# Tuning a nanobody against a HEPN AbiU2-like protein

The surface this nanobody covers combines a helix near the target's N-terminus with a strand and loop much later in the chain, offering aromatic side chains, exposed backbone and several acidic groups. The target is a HEPN AbiU2-like domain-containing protein from Burkholderiales. All structures and outcomes here are computed predictions, and real binding may differ.

Target sequence: MASFDEVGFLSDDLEGWQTAARELFAGPFEFAGRANEMGMRMRKAFDLNELREEVKWAIAGFVRALGAFQGGILMASRGALPEARALARLCTESVIVTAGLAKVEGTLERLREDDAAHDLGVCNRVLELNGNDAGDERLEIFRRRKAEIEAQYDRPRSLKLATLAHESDLTLLYELSYRFTSGNGAHATLGAFVRHMREGIDGEPDAYFFGPDTSDMASTLLCANAAAIHLINLAVDSMGLGEFNAERGDLTLHWNILRPDLEAASAAEGLD

Starting nanobody: EVQLVESGGGLVQAGGSLRLSCVASGITYEIYHAAWYRQPPGNERDWVATINGGQMLYADSVKGRFTVSRDNAKNTLYLQMNSLEPEDTATYYCWDQERDIWGQGTLVTVSS

The two are predicted to dock like this:
């Protein structure tokens, strides 16, 4: 069995540490387990025969959000907090897109137009980098896609996630996610890199931290669990899973009891 | 030039207590992320306890009997071991997780 020293977070030898971490943060991990179990049953309960097209796409978004949530919890339980925060953000973004598909008329076409805007940008860059060579047969797939897009749209428009969050009544969830990415979140910034550096006597780095960590655990679990409860509420309120309403009510009570303590613990993390 | 030196090991009867110390020399900073490991005779190292900022985590086999703590003024990590059992017999190592530095180890022998 390869040790953490040899293979890092790919090691199987973190089981004791994970058990201890789950006990130390039992509240948010218990909530995550409950939300996850409900989400797993919900994914099997959608009735595809009676749903609008946009809601059928929203079900795919639900499944993607659930997987990102699970990935975030798995990485948090291993103390891989930057990775867990990246997956929590992906979960939040998936919830926002899913909410738009379920609740905001025209979202599917806006998302198709957004895809076209991205594809057109890619096609233009590839063709430009290759001198717009009309004789190069390898470029034909890009020329064809560009022509298809230009036949459909004068100028395809991108869709900003913040706009969709506002239209879906998820602005606060979006802002919570943004807060975490401004610090040591998902993006490769110098601010995110600094958490790995340890400064020596002369003010220069003398060590680089790599290992299981609990220092940002409360804020990480806050972000992941907030996304999960919004996903479940969306499924009950807007995706046809009203049969889960009573159980969702119990989960919401649990969240309302947990959240203030978790928010306080998250705030304390910033105090060093 | 940072060194970790464990001390406090020795022979003790079952049910007894020992306090291990891990002193960081050549440094002027606090130990924030550190751990205790132990290596029983003829076996691999096992995780015992971690101090991670203000959080303390313990392996199931020692929970309730061992306590990890830190004295910032002395750059010293402690492992208080109570209700010792023969299966606690091992060489105990401290590990500065932030700098990936191990101490030399201190032997604890628990007689029945």
């Amino acid at each position: 069995m390869a040790s953490f020293d040899e293979v890092g977070f790919l090691s199987d030898d973190l089981e004791g540490w994970q058990t201890a971490a789950r006990e130390l943060f039992a509240g948010p991990f218990e909530f995550a387990g409950r939300a996850n179990e409900m989400g797993m049953r919900m994914r099997k309960a959608f009735d595809l025969n009676e749903l609008r097209e946009e809601v059928k796409w929203a079900i795919a978004g639900f499944v993607r959000a659930l997987g990102a949530f699970q990935g975030g919890i798995l990485m948090a339980s291993r103390g891989a907090l930057p990775e867990a925060r990246a997956l929590a953000r992906l979960c939040t973004e998936s919830v926002i897109v899913t909410a738009g598909l379920a609740k905001v008329e025209g979202t599917l076409e806006r998302l198709r137009e957004d895809d076209a805007a991205h594809d057109l940008g890619v096609c233009n860059r590839v063709l430009e980098l290759n001198g717009n060579d009309a004789g190069d047969e390898r470029l034909e797939i890009f020329r064809r896609r560009k022509a298809e897009i230009e036949a459909q749209y004068d100028r395809p428009r991108s869709l900003k996630l913040a706009t969709l969050a506002h239209e879906s009544d998820l602005t606060l969830l979006y802002e919570l996610s943004y807060r975490f990415t401004s610090g040591n979140g998902a993006h490769a910034t110098l601010g995110a890199f600094v958490r790995h550096m340890r400064e020596g006597i002369d003010g220069e780095p003398d060590a680089y931290f790599f290992g299981p960590d609990t220092s940002d655990m409360a804020s990480t679990l806050l972000c992941a669990n907030a996304a999960a409860i919004h996903l479940i509420n969306l499924a009950v309120d807007s995706m046809g899973l009203g049969e889960f309403n009573a159980e969702r009510g119990d989960l919401t009570l649990h969240w309302n009891i947990l959240r203030p303590d978790l928010e306080a613990a998250s705030a304390a993390e910033g105090l060093d | 030039e940072v060194q970790l030196v464990e001390s406090g090991g020795g022979l003790v009867q079952a049910g007894g207590s020992l306090r291990l110390s891990c002193v960081a020399s050549g440094i002027t900073y606090e130990i924030y992320h550190a751990a205790w490991y132990r290596q029983p005779p003829g076996n691999e190292r096992d995780w015992v306890a971690t101090i991670n900022g203000g959080q303390m985590l313990y392996a199931d086999s020692v929970k309730g009997r061992f306590t990890v703590s830190r004295d910032n003024a002395k750059n010293t990590l402690y492992l208080q071991m109570n209700s010792l059992e023969p299966e606690d017999t091992a060489t105990y190592y401290c590990w500065d997780q932030e700098r990936d530095i191990w101490g030399q180890g201190t032997l604890v022998t628990v007689s029945s």

Numbering is sequential along each chain, not by an antibody scheme. Substitutions are always in the binder, and each mutant is built on and compared with the reference, meaning the best design so far.

## CDR1 and CDR3 along the target's strand and loop

The first mutant is Q97→R in CDR3, where the glutamine rests against target F209 and hydrogen-bonds to the backbone of P212. Computed binding goes down. No reliable pose emerges, so it is only an inference that the longer, charged arginine cannot reproduce that fit.

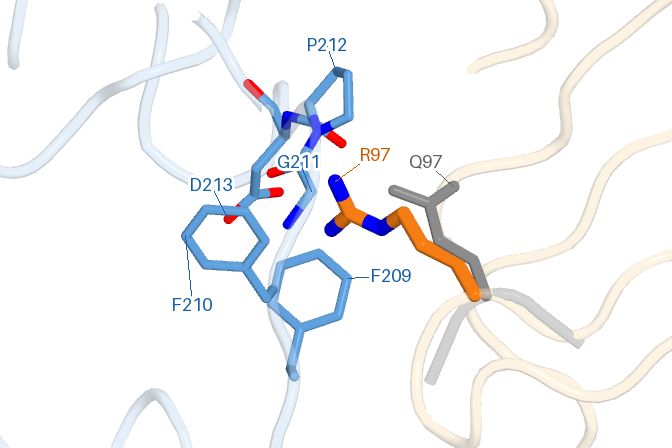
Q97→R overlaid on the earlier pose near target F209 and P212, with the old side chain gray, the new one orange and target residues blue. Here and below, any dashes link polar atoms that lie close in one sampled model; some don't hold up in repeat predictions, and the text doesn't count them.

H33→E replaces a CDR1 histidine that also leans on target F209. The modelled interaction gets weaker, and the binder's placement becomes uncertain. Trading a ring for a carboxylate probably suits neither the phenylalanine nor the target's nearby D213.

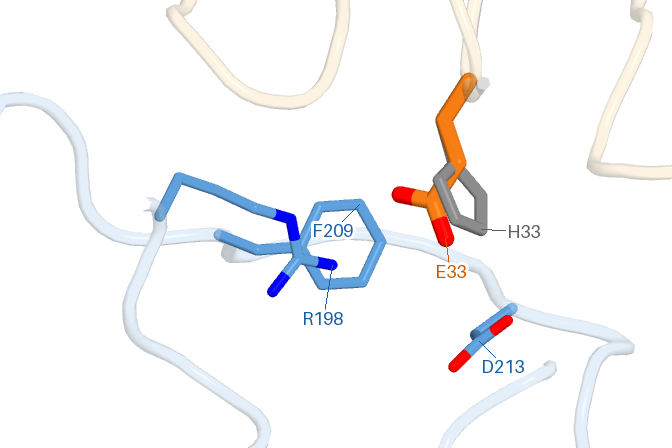
H33→E overlaid on the earlier pose, with target R198, F209 and D213.

In CDR3, R99→L changes an arginine that forms a salt bridge with target D206 and touches A207. Computed binding drops, with no dependable pose. Leucine cannot pair with an aspartate, which is the likely cost.

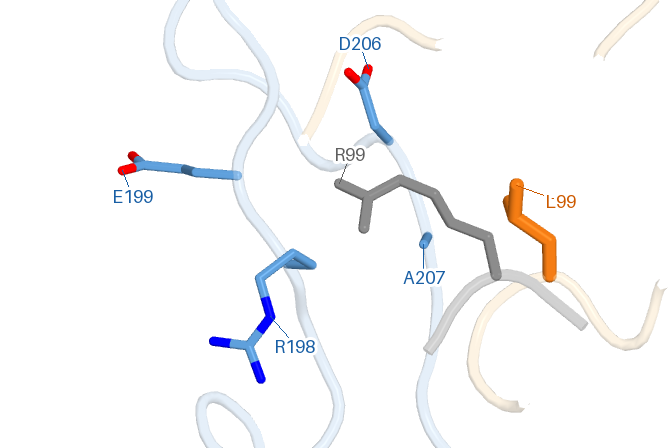
R99→L with target R198, D206 and A207.

One mutant combines H33→F, N52→H and R99→S. Besides the F209 and D206 contacts just described, this involves CDR2's N52, which lies against target D213 and T214. The modelled interaction weakens and the pose is unresolved. Serine cannot keep the salt bridge either, but the three effects cannot be separated.

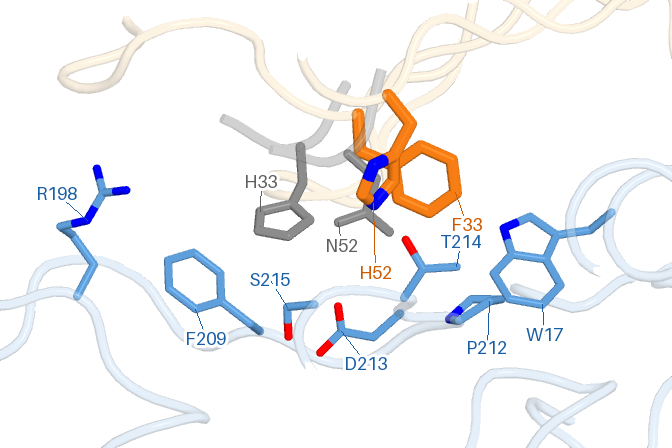
N52→H and H33→F with target W17, F209, D213 and T214.

Q97→N shortens the glutamine that reaches target F209 and the P212 backbone, while keeping its amide. Down goes computed binding, again without a trustworthy pose. Reach therefore seems to matter as well as chemistry.

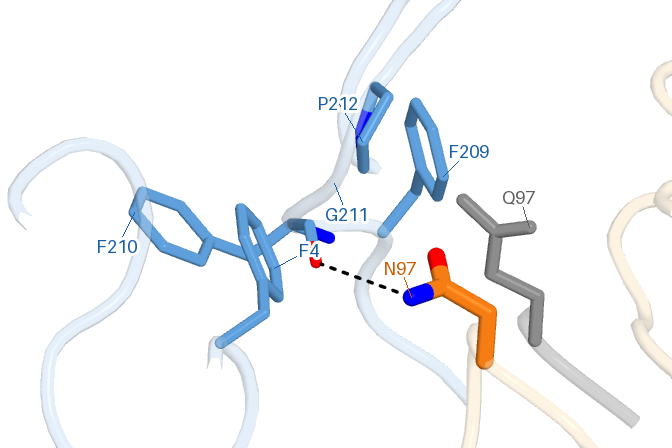
Q97→N beside the target's F209 to P212 stretch.

## CDR2 between the helix and the loop

T50→W replaces a threonine that only grazes target W17. The modelled interaction gets stronger. The tryptophan lies against W17 and P212, and the backbone of binder N52 gains a hydrogen bond to target T214. The large ring plausibly fills space between helix and loop. This becomes the reference.

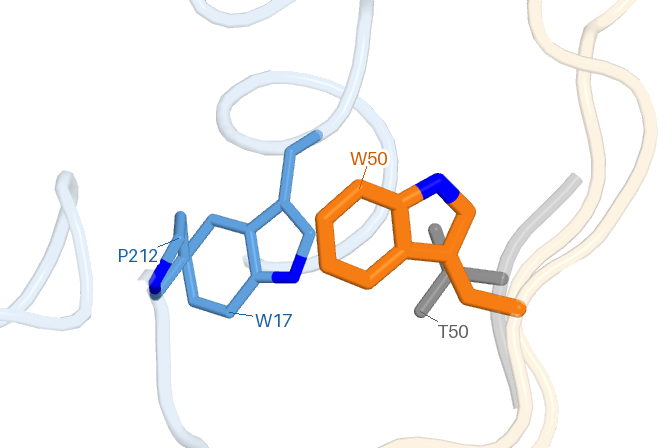
T50→W with target W17 and P212.

T28→V, G53→T and L57→D come together. In the reference, T28 contacts target I201, G53 brushes T214 and S215, and L57 nestles among W17, A20, A21 and L24. Computed binding falls sharply, and no convincing pose remains. A charge in that hydrophobic patch is the obvious suspect, though it is not tested alone.

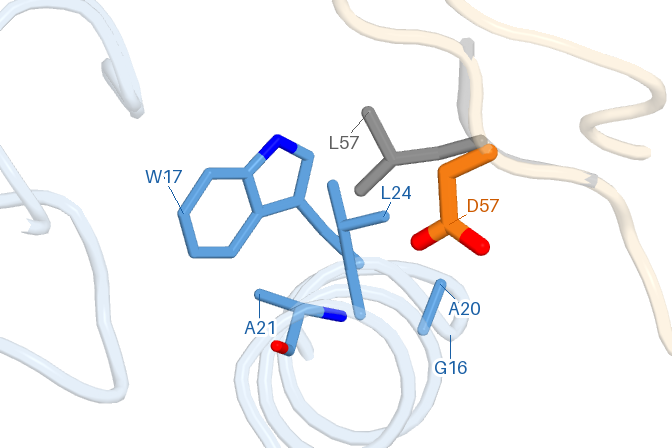
L57→D overlaid on the earlier pose, with target W17, A20, A21 and L24.

G54→R adds a side chain where glycine makes no lasting contact. Computed binding goes up. The arginine only skims target A268 and E269, while binder H33 now touches D213, and N52 and Q55 hydrogen-bond to D213 and T214 respectively. W50 loses P212, and N52 loses its packing on D213 and its backbone bond to T214. Positive charge near an acidic region may help, as may the rearrangement. R54 is kept.

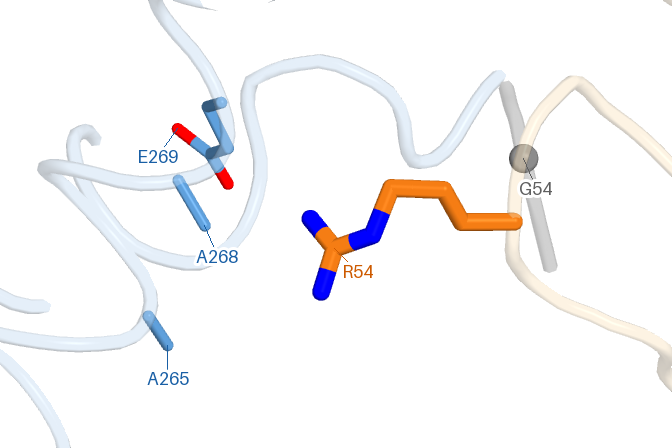
G54→R with target A265, A268 and E269.

N52→D puts a charge on the residue now hydrogen-bonded to target D213 and T214. The result is a weaker modelled interaction. The aspartate still bonds to T214 but sits close to D213, which probably repels it, and binder Q55 loses its bond to T214.

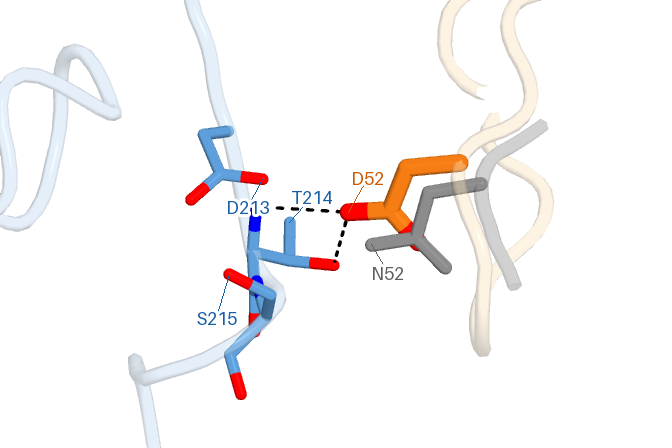
N52→D with target D213, T214 and S215.

## Contacts around the F209 to T214 loop

Q97→W swaps the glutamine, by now touching target F209 and bonded to the backbone of both F210 and P212, for a bulky ring. Computed binding goes down steeply, and the binder has no settled position. With arginine and asparagine also losing, the site appears to need glutamine's particular length and amide.

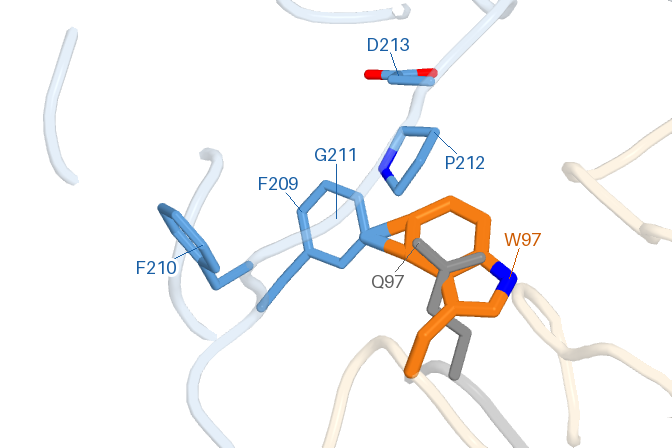
Q97→W beside the target's F209 to D213 stretch.

The next mutant carries N52→D, Q55→H and D100→S. Beforehand, N52 bonds to target D213 and T214, Q55 touches L24 and bonds to T214, and CDR3's D100 has no stable partner, though it began near the target's D5. The modelled interaction strengthens. H55 keeps the T214 bond and packs against L24, F25 and T214, S100 hydrogen-bonds to D5, and D52 still faces D213. Binder W50, Q97 and E98 pick up target P212, G211 and F209 respectively, while R99 loses a bond to the E199 backbone. Since N52→D lost on its own, the gain presumably involves one or both of the others. All three carry forward.

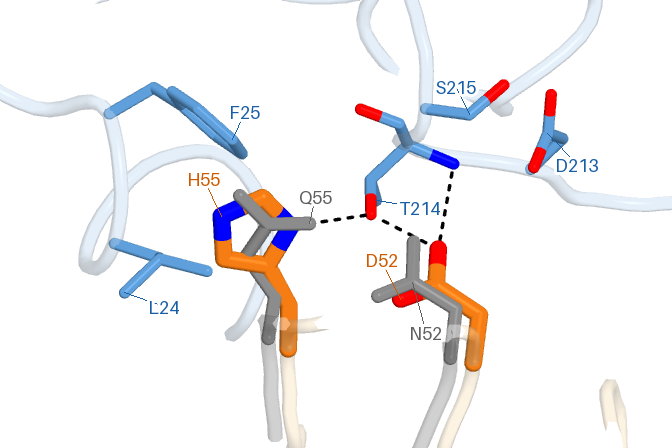
Q55→H and N52→D with target L24, F25, D213 and T214.

W50→T restores the original threonine in place of a ring now spanning target W17, P212, D213 and T214. Computed binding decreases. Threonine hardly reaches W17, and binder Q97 loses its bond to the F210 backbone. New contacts from binder D52 and L57 to the loop apparently do not compensate, which supports the space-filling explanation.

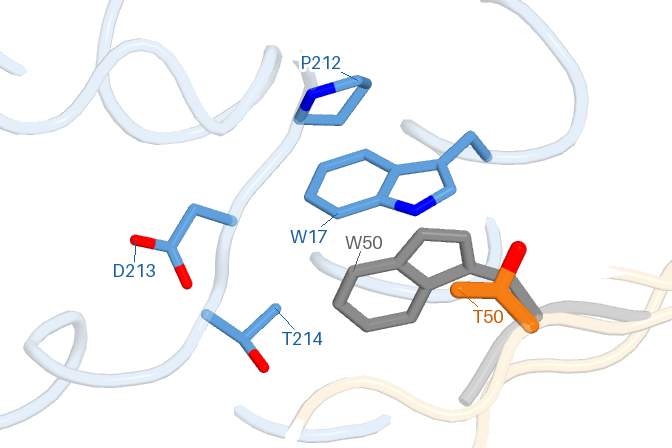
W50→T with target W17, P212, D213 and T214.

## CDR1 and CDR2 together

Y29→S and D52→G pair a CDR1 residue lacking any steady contact with the aspartate that bonds to target T214 beside D213. Computed binding rises. S29 makes no steady contact either, G52 just brushes T214, and W50 loses P212. Relief of charge repulsion may outweigh the lost hydrogen bonds, but neither substitution is isolated. Both enter the reference.

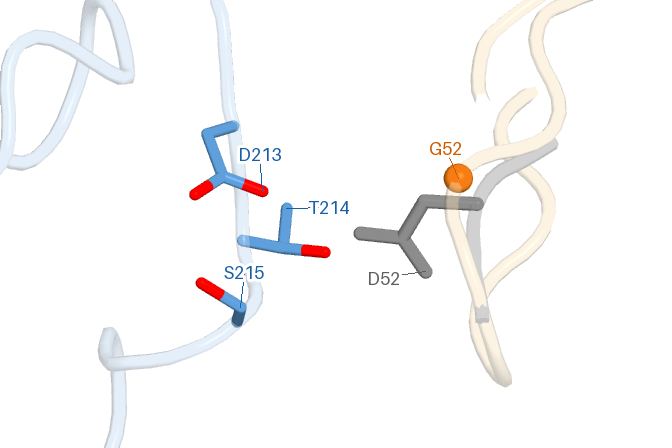
D52→G with target D213, T214 and S215.

I27→M, S29→W and L57→I alter a light contact with target I201 and D206, a residue with no regular partner, and the leucine on the helix. The modelled interaction gets weaker. M27 has no persistent contact, W29 grazes D206, I57 touches the same residues as leucine, and binder R99 regains its bond to the E199 backbone. These contacts do not clearly explain the loss.

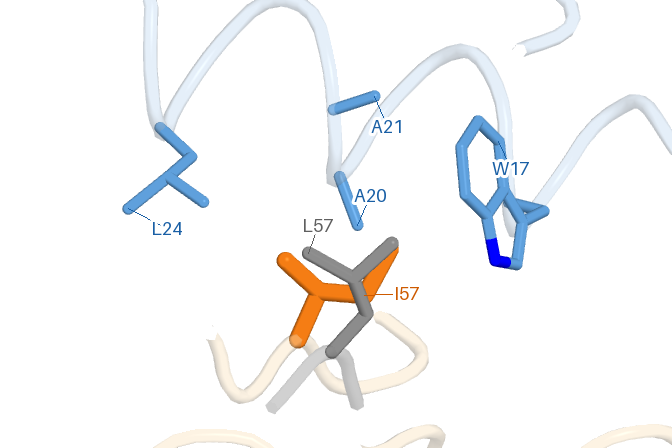
L57→I with target W17, A20, A21 and L24.

## What this surface asks of a binder

The best design carries Y29→S, T50→W, N52→G, G54→R, Q55→H and D100→S. Its predicted binding is far stronger than the starting nanobody's, and its interface is modelled with confidence.

Final nanobody: EVQLVESGGGLVQAGGSLRLSCVASGITSEIYHAAWYRQPPGNERDWVAWIGGRHMLYADSVKGRFTVSRDNAKNTLYLQMNSLEPEDTATYYCWDQERSIWGQGTLVTVSS

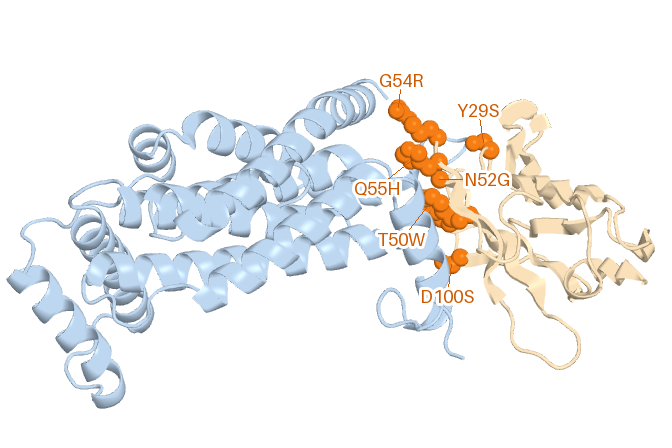
The final complex, with the target pale blue, the binder pale orange and side chains that differ from the start as orange spheres.

On the target's helix, the predictions favor hydrophobic cover: binder W47 and L57 over W17 and A20, and a large aromatic at 50 linking W17 to the loop. H55 fits against target L24, F25 and T214, although its benefit is never isolated. Along the loop, they favor keeping H33 against target F209 and Q97 bonded to the backbone.

They also favor complementary charges. In the final model, binder R54 pairs with target D272, R99 with D206, K63 with E23 and E98 with R198, while neutral S100 bonds to D5. The changes to avoid are an acid at 33 or 52 near target D213, probably a charge at 57, shrinking W50, removing the positive charge at 99, and replacing Q97.